The target was a helix-turn-helix domain-containing protein from Campylobacter. Its binding site combined strands and loops with neighboring helices.

Target sequence: MNENYLETKDFLSEKYKKMTLSKEEFAEVLGVSSGTIDNLRRKGKIQSIEVSRYVLFSIEEIAKVVSGVKSLMRFNHTNY

Starting antibody Fv: VH: EVQLVQSGAEVKKPGESLKISCKGSGYTFTSYSIGWVRQMPGKGLEWMGLIAPISSYTEYSPSFQGQVTISADKSITTAYLQWSSLKASDTAMYYCARLPTLRDPEGLSWGQGTLVTVSS VL: DIVMTQTPLSSPVTLGQPASISCRSSQSLVLDNGATALSWLQQRPGQPPRLLIYEVSNRASGVPDRFSGSGAGTDFTLKISRVEAEDVGVYYCMQDRDHPRTFGGGTKVEIK

The two are predicted to dock like this:
Amino acid sequence: MNENYLETKDFLSEKYKKMTLSKEEFAEVLGVSSGTIDNLRRKGKIQSIEVSRYVLFSIEEIAKVVSGVKSLMRFNHTNY
Amino acid sequence: EVQLVQSGAEVKKPGESLKISCKGSGYTFTSYSIGWVRQMPGKGLEWMGLIAPISSYTEYSPSFQGQVTISADKSITTAYLQWSSLKASDTAMYYCARLPTLRDPEGLSWGQGTLVTVSS
Amino acid sequence: DIVMTQTPLSSPVTLGQPASISCRSSQSLVLDNGATALSWLQQRPGQPPRLLIYEVSNRASGVPDRFSGSGAGTDFTLKISRVEAEDVGVYYCMQDRDHPRTFGGGTKVEIK
């Protein structure tokens, strides 16, 4: 778990070369729609940084989700 | 009543440091980002950057990245704009602004401005 | 960066006549919720900016109904139906869709 998280965090950092990703980039990482990200955020399953009229997601938050450290209850998109 | 009250006018010399403030009141300070805008004498508005006080997240316009520091102190509902070494070209009016949110698209409010004069 | 192009730079107007200000964005300003993040600001001489119009066409509280905003896509317009002496100042369009926020270059409205 911790090892998978660190590997994922390092991978995302190297791939995107920034500390925060857009909703569209996060959706790309998960292989889901942007609307799925919106639903997860509304349900409190993922944390975002609200910046006036838009939201960003930290590499740390994304890595927690991707590595399984943060469970996404009732998340069907893992089957696609 | 939403108010953004900025610190008073400053007269400085090149090379001096400066920190100006923007105190918000009449709203939940941590629910809104605070932006900083420069207006050089006789010129238009220039975006400098913002802070989201709840997370301390900051953004800077490329022209201002590394030139200023934006910070906030949630406990006194105050945002700051700071220079480590002023230049004559920093002479301008500086505004803080409370930025709109998705839930409050009319939420844009402006401070009264802080005139900074930098001269030999 | 989203470039905001404003025309004209100066708009001298006879008192009581209309004024029209154009703003064009280099990219879409549409947010995920379908709203368009385009605002108009008024700056009277010696004063801070003031919100006039938000989301293209909504007048901010306390703004007279002689101010109206319109637009679609990347082209936006602010109109003042009957210019009054108190309308003298500089008008800016502003986008808050993307980092960094950006402003139009300003349009000075003055009485001839």

All structures and outcomes described here were predicted, with no measured binding data behind them. The prefixes H: and L: mark the binder's heavy and light chains, each numbered sequentially, and target residues have no prefix.

At the site, strand residues I49, V51, Y54 and L56 offered nonpolar surface, while the loop between them carried S52 and R53. Another loop contributed K18 and T20, and the helices supplied charged residues, including K23, E24 and D38.

## Trial 1

H:Y57R/L:D98S/L:R101L was a predicted setback. H:Y57 had packed against T20, I49, V51 and L56, L:R101 had hydrogen-bonded to S52, Y54 and the V51 backbone, and L:D98 had grazed Y54. The variant could not be placed reliably. Putting charge on a largely nonpolar patch while removing hydrogen-bond donors was a plausible cause.

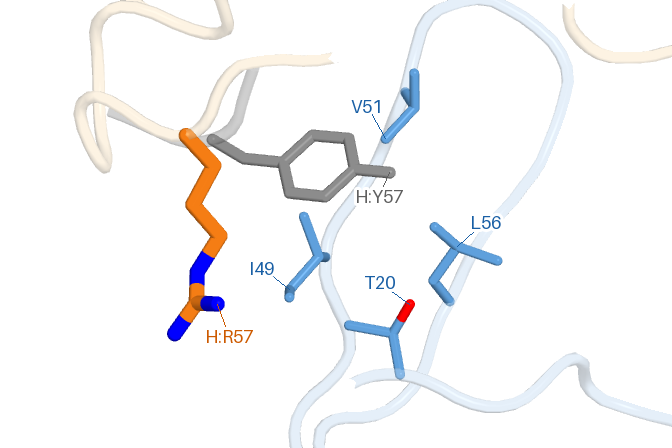
H:Y57R is overlaid on the parent pose near T20, I49, V51 and L56, with the old side chain gray, the new one orange and target residues blue. Each close-up shows one of several predicted models, with close polar atoms joined by dashes; the discussion ignores those that don't recur across predictions.

## Trial 2

With H:Y57W/H:P105L, predicted binding suffered, and no dependable pose emerged. H:P105 had only brushed R53, whereas H:Y57 had covered the patch around V51. Tryptophan may have been too bulky there, or losing proline may have loosened CDR-H3.

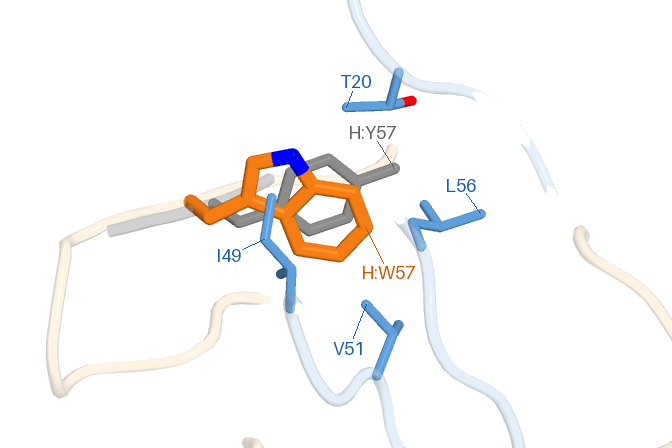
H:Y57W is overlaid on the parent pose beside T20, I49, V51 and L56.

## Trial 3

Applied to the parent sequence, L:R97L disfavored modelled binding. This CDR-L3 arginine had made only glancing contact with Y54, yet its replacement left the pose uncertain. The contacts did not explain the result.

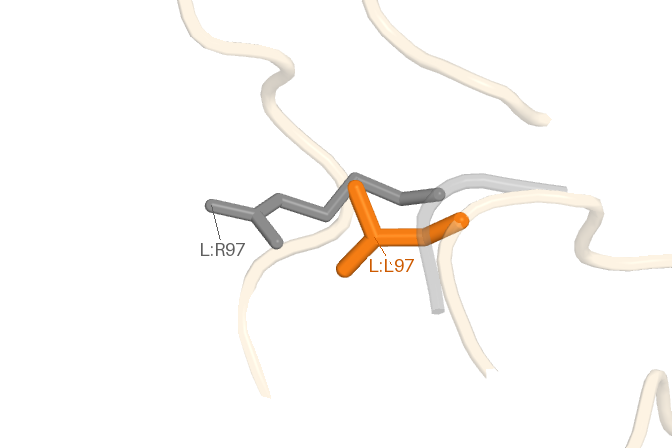
L:R97L is shown with no target residue close enough to draw.

## Trial 4

The bottom line on L:L31G/L:E55G/L:D96G was poorer predicted binding. L:L31 and L:D96 had packed against R53, and L:E55 and L:D96 had formed salt bridges with it. Glycines offer neither packing surface nor countercharge to an arginine, which probably explained why no convincing complex formed.

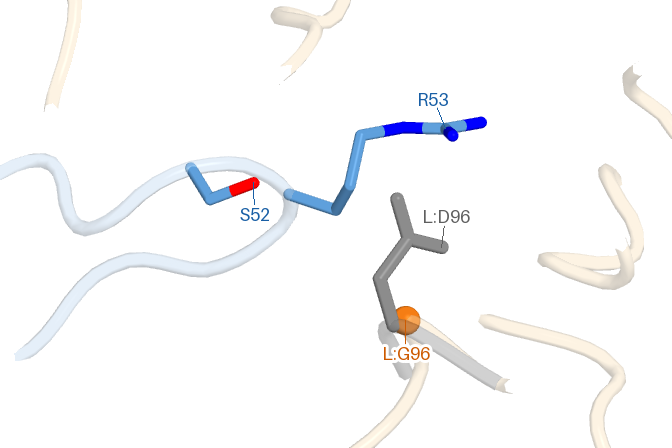
L:D96G is overlaid on the parent pose near S52 and R53.

## Trial 5

H:L102N/L:D32S/L:R101Y was a predicted improvement and became the parent sequence. In CDR-H3, H:N102 preserved the packing against R53 and added a hydrogen bond to it. In CDR-L1, L:S32 traded a salt bridge with K23 for a hydrogen bond, removing a negative charge near E24 and D38.

L:Y101 kept the hydrogen bond to S52, gave up those to V51 and Y54, bonded to the R53 backbone and packed against S52 and Y54. H:E59 also gained packing against Y54. Reduced repulsion and a closer fit around the target loop may both have helped, but no edit was isolated.

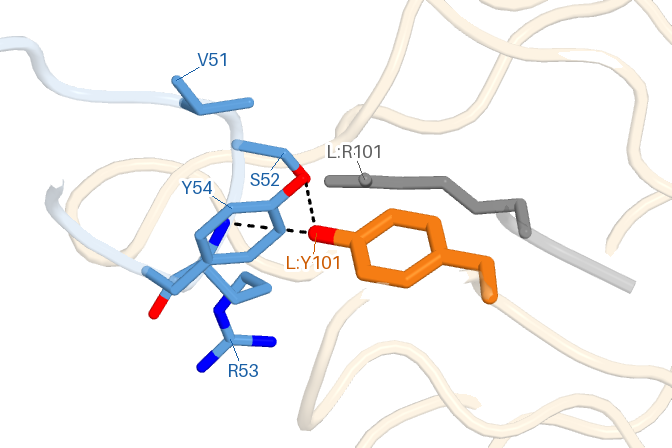
L:R101Y is shown with V51, S52, R53 and Y54.

## Trial 6

With H:P100S/L:Y101I, computed binding suffered. H:S100 retained proline's backbone hydrogen bond to S52 but not its packing against R53. L:I101 merely grazed S52, forfeiting tyrosine's contacts. Elsewhere, the L:S32 bond to K23 and the H:E59 packing against Y54 disappeared. New contacts from H:S33 to E50, H:S55 to I49 and L:H99 to Y54 apparently did not compensate.

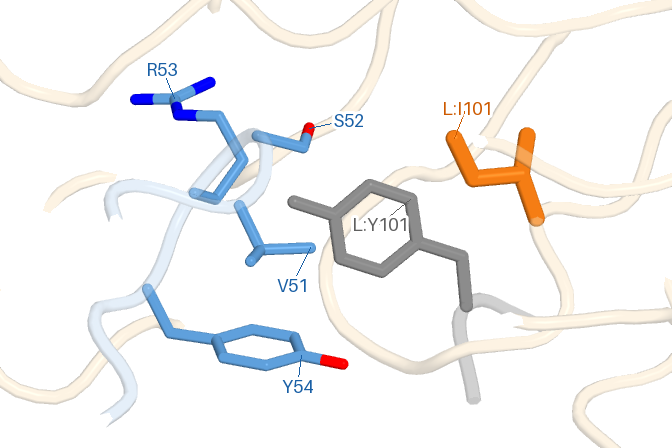
L:Y101I is shown beside V51, S52, R53 and Y54.

## Trial 7

Applied to the parent sequence, H:N102E/L:D96Y strongly disfavored predicted binding. Both original residues had packed against R53, with H:N102 also hydrogen-bonding to it. The variant had no reliable pose. Although glutamate can pair with arginine, the two larger side chains may have crowded the space around R53.

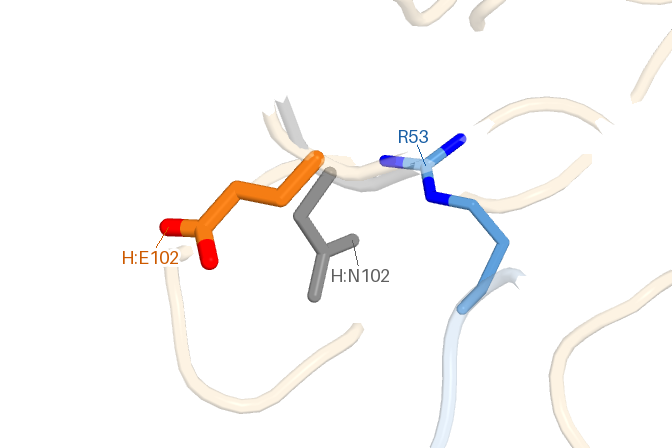
H:N102E is overlaid on the parent pose next to R53.

## Trial 8

The result of H:I54S/H:P100S/L:H99R was improved predicted binding, and all three edits were carried forward. Where histidine had only brushed Y54, L:R99 packed against Y54 and L56, although it brought positive charge near K18. H:S100 again kept the backbone bond to S52 and lost the R53 packing, while H:54 made no lasting contact before or after.

Elsewhere, L:D96 regained a salt bridge with R53, and H:E59 stopped packing against Y54. Arginine's longer reach across the strand surface was one possible source of the gain.

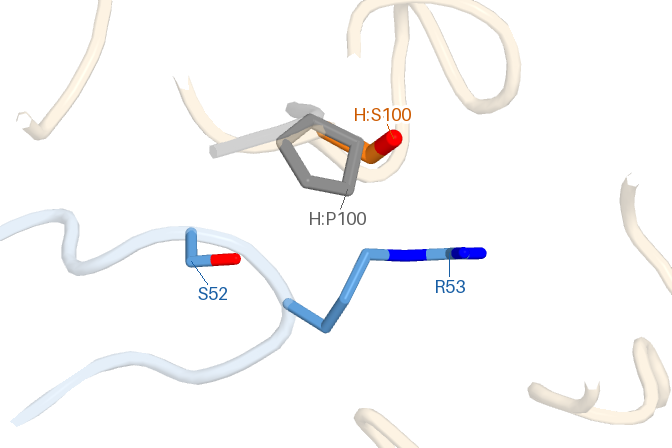
H:P100S is shown with S52 and R53.

## Trial 9

H:L50I/H:E59D/L:Y101S amounted to a computed setback. H:I50 still packed against V51 and also reached Y54, but the shorter H:D59 lost the hydrogen bond to Y54. L:S101 hydrogen-bonded to Y54 while abandoning S52 and R53.

H:Y57 and L:R99 gained hydrogen bonds to T20, and L:R97 formed a salt bridge with E24. However, H:Y57 left I49 and L:D96 lost its salt bridge with R53, suggesting that gains at the edge did not repay losses at the center.

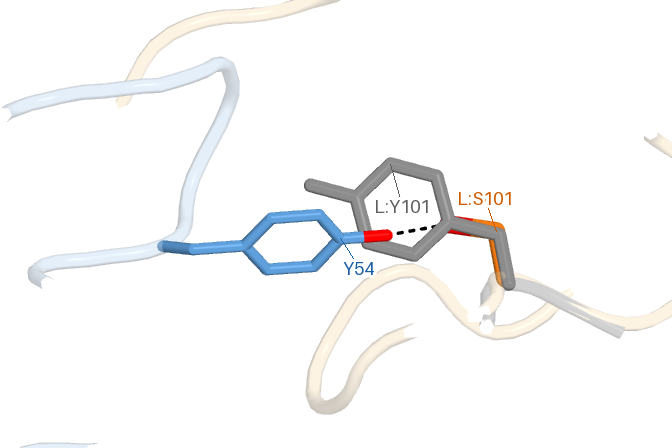
L:Y101S is shown near Y54, with the old binder overlaid on the new pose.

## Trial 10

With H:Y57F/H:E59V, predicted binding suffered greatly. H:F57 still packed against T20, V51 and L56 but lost I49, and H:V59 could not hydrogen-bond to Y54. L:S32 lost its bond to K23, while L:R99 gained one to the T20 backbone. Both edits removed polar groups from CDR-H2, suggesting that nonpolar contact alone was insufficient here.

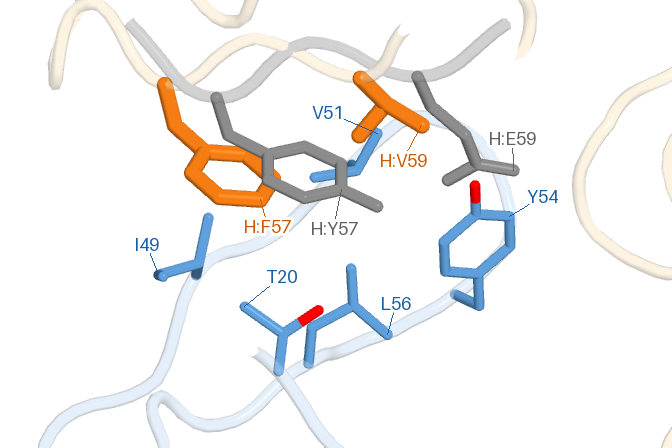
H:Y57F/H:E59V is shown with T20, I49, V51, Y54 and L56.

## Trial 11

Introduced into the parent sequence, L:E55Y/L:D96Y strongly disfavored modelled binding. Both acids had formed salt bridges with R53, and the variant could not be positioned with confidence. Neither glycines nor tyrosines had served at this pair of positions, which pointed to a need for negative charge.

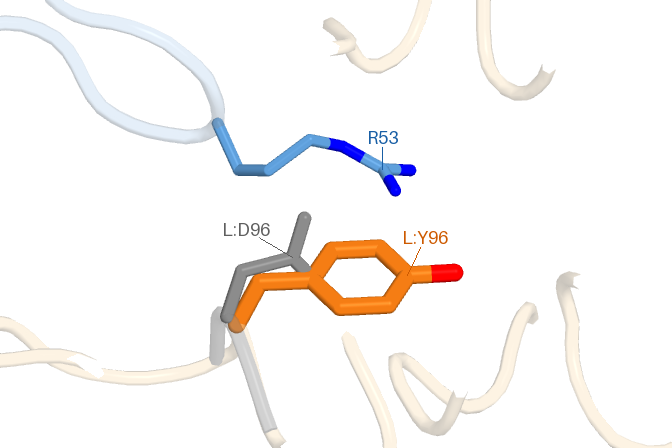
L:D96Y is overlaid on the parent pose beside R53.

## Trial 12

The bottom line on L:Y101I was improved predicted binding, and the edit was kept. Isoleucine gave up tyrosine's hydrogen bonds and only skimmed S52 and Y54. Meanwhile, L:A37 packed against R53, and L:D96 exchanged its R53 salt bridge for packing and a hydrogen bond with S52. The smaller side chain may have let the target loop settle against these neighbors.

The same edit had been part of a setback in trial 6, whose variant lacked only H:I54S/L:H99R. Perhaps L:R99, by covering Y54, had made the tyrosine dispensable. An edit's value can depend on the surrounding sequence.

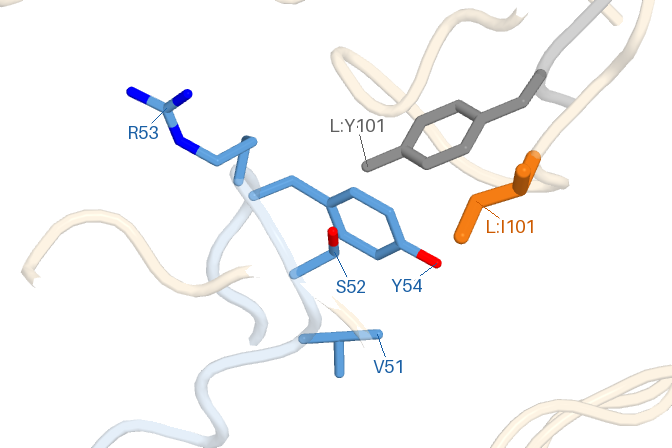
L:Y101I is shown with V51, S52, R53 and Y54.

## Trial 13

H:L50P/L:N33D was a predicted improvement and became the parent sequence. H:P50 packed against V51 as leucine had, while L:D33 lost asparagine's faint contact with R53. New hydrogen bonds appeared elsewhere, from H:S33 to the E50 backbone and from H:Y57 to T20. The edited residues' own contacts did not explain the gain, which may have come from a shift in neighboring loops.

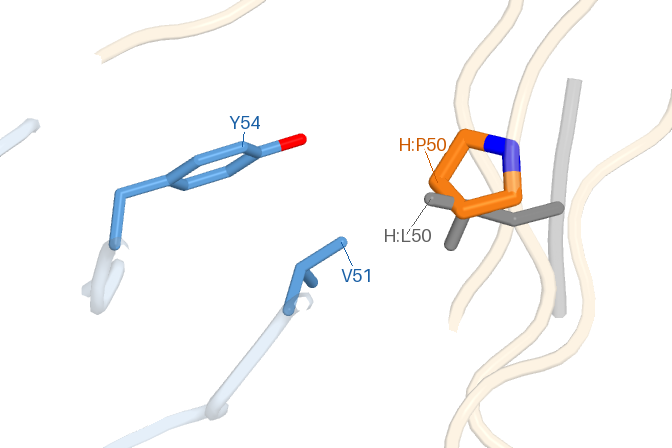
H:L50P is shown near V51 and Y54.

## Trial 14

With H:S33G/H:P105G/L:D98I, computed binding suffered severely, and no trustworthy pose remained. H:S33 had bonded to the E50 backbone, whereas H:P105 and L:D98 had lightly touched R53 and Y54, respectively. Loss of the serine hydroxyl, added flexibility from the glycines or removal of the aspartate could each have contributed.

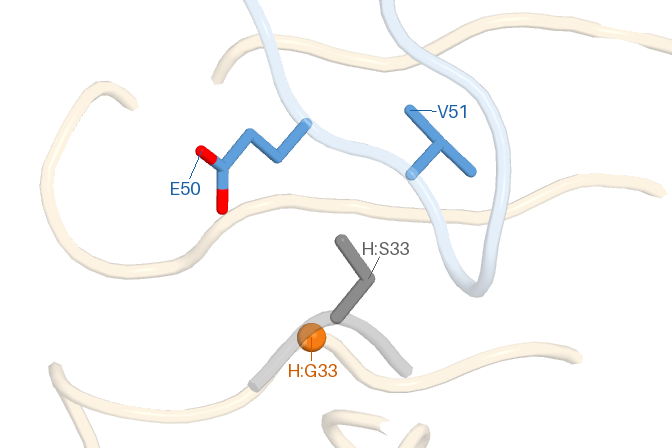
H:S33G is overlaid on the parent pose near E50 and V51.

## Trial 15

Applied to the parent sequence, H:T101S/H:R103S/L:R99L disfavored predicted binding. Neither heavy-chain position made substantial contact before or after. L:R99 had hydrogen-bonded to T20 and packed against Y54 and L56, whereas leucine packed against V51 and Y54.

The bonds from H:Y57 to T20 and H:N102 to the R53 backbone also vanished, as did the salt bridge from L:R97 to E24. These polar losses seemingly outweighed both the removal of charge near K18 and new contacts from H:S33 to V51 and L:D96 to the R53 backbone.

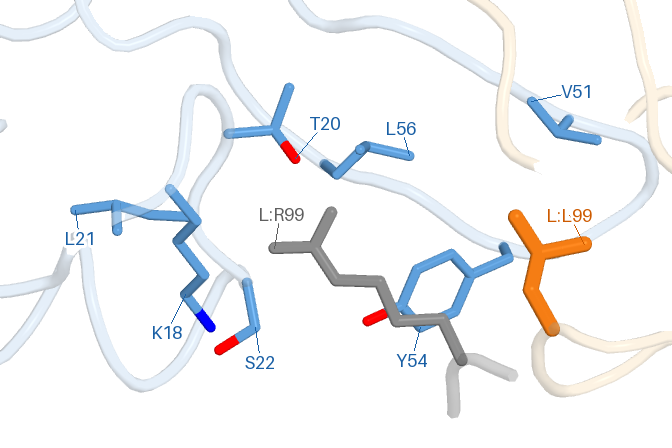
L:R99L is shown among target residues including K18, T20, V51, Y54 and L56.

## The final design and its interface

The best design came from trial 13. Its predicted binding was far better than that of the starting design, with moderate confidence in the modelled interface. Relative to the start, it carried H:L50P/H:I54S/H:P100S/H:L102N and L:D32S/L:N33D/L:H99R/L:R101I.

Final sequence: VH: EVQLVQSGAEVKKPGESLKISCKGSGYTFTSYSIGWVRQMPGKGLEWMGPIAPSSSYTEYSPSFQGQVTISADKSITTAYLQWSSLKASDTAMYYCARLSTNRDPEGLSWGQGTLVTVSS VL: DIVMTQTPLSSPVTLGQPASISCRSSQSLVLSDGATALSWLQQRPGQPPRLLIYEVSNRASGVPDRFSGSGAGTDFTLKISRVEAEDVGVYYCMQDRDRPITFGGGTKVEIK

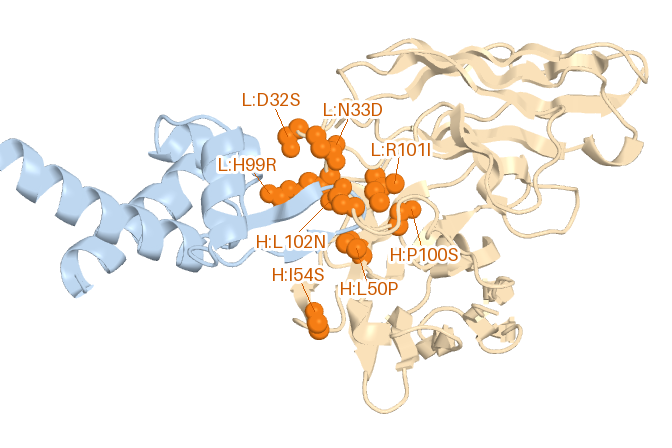
The final complex is shown with the target pale blue, the binder pale orange and side chains that differ from the start as orange spheres.

The predictions favored surrounding R53 with an acid at L:55, a hydrogen-bonding amide at H:102 and packing from L:L31, L:A37 and L:D96. The adjacent S52 was held by L:D96 and H:L99. On the strands, they favored side chains combining packing surface with a polar tip, as H:Y57 and L:R99 did in covering nonpolar residues and bonding to T20. H:P50 against V51, H:S33 at the E50 backbone, a neutral L:S32 near K23 and a positive L:R97 near E24 completed the interface. Isoleucine was favored at L:101 once H:S54 and L:R99 were present.

The predictions argued against replacing the acids at L:55 and L:96, exchanging H:Y57, shortening H:E59, putting leucine at L:97 or L:99, or introducing glycines into the binding loops. Of these cautions, only the one at L:97 rested on an edit tested alone.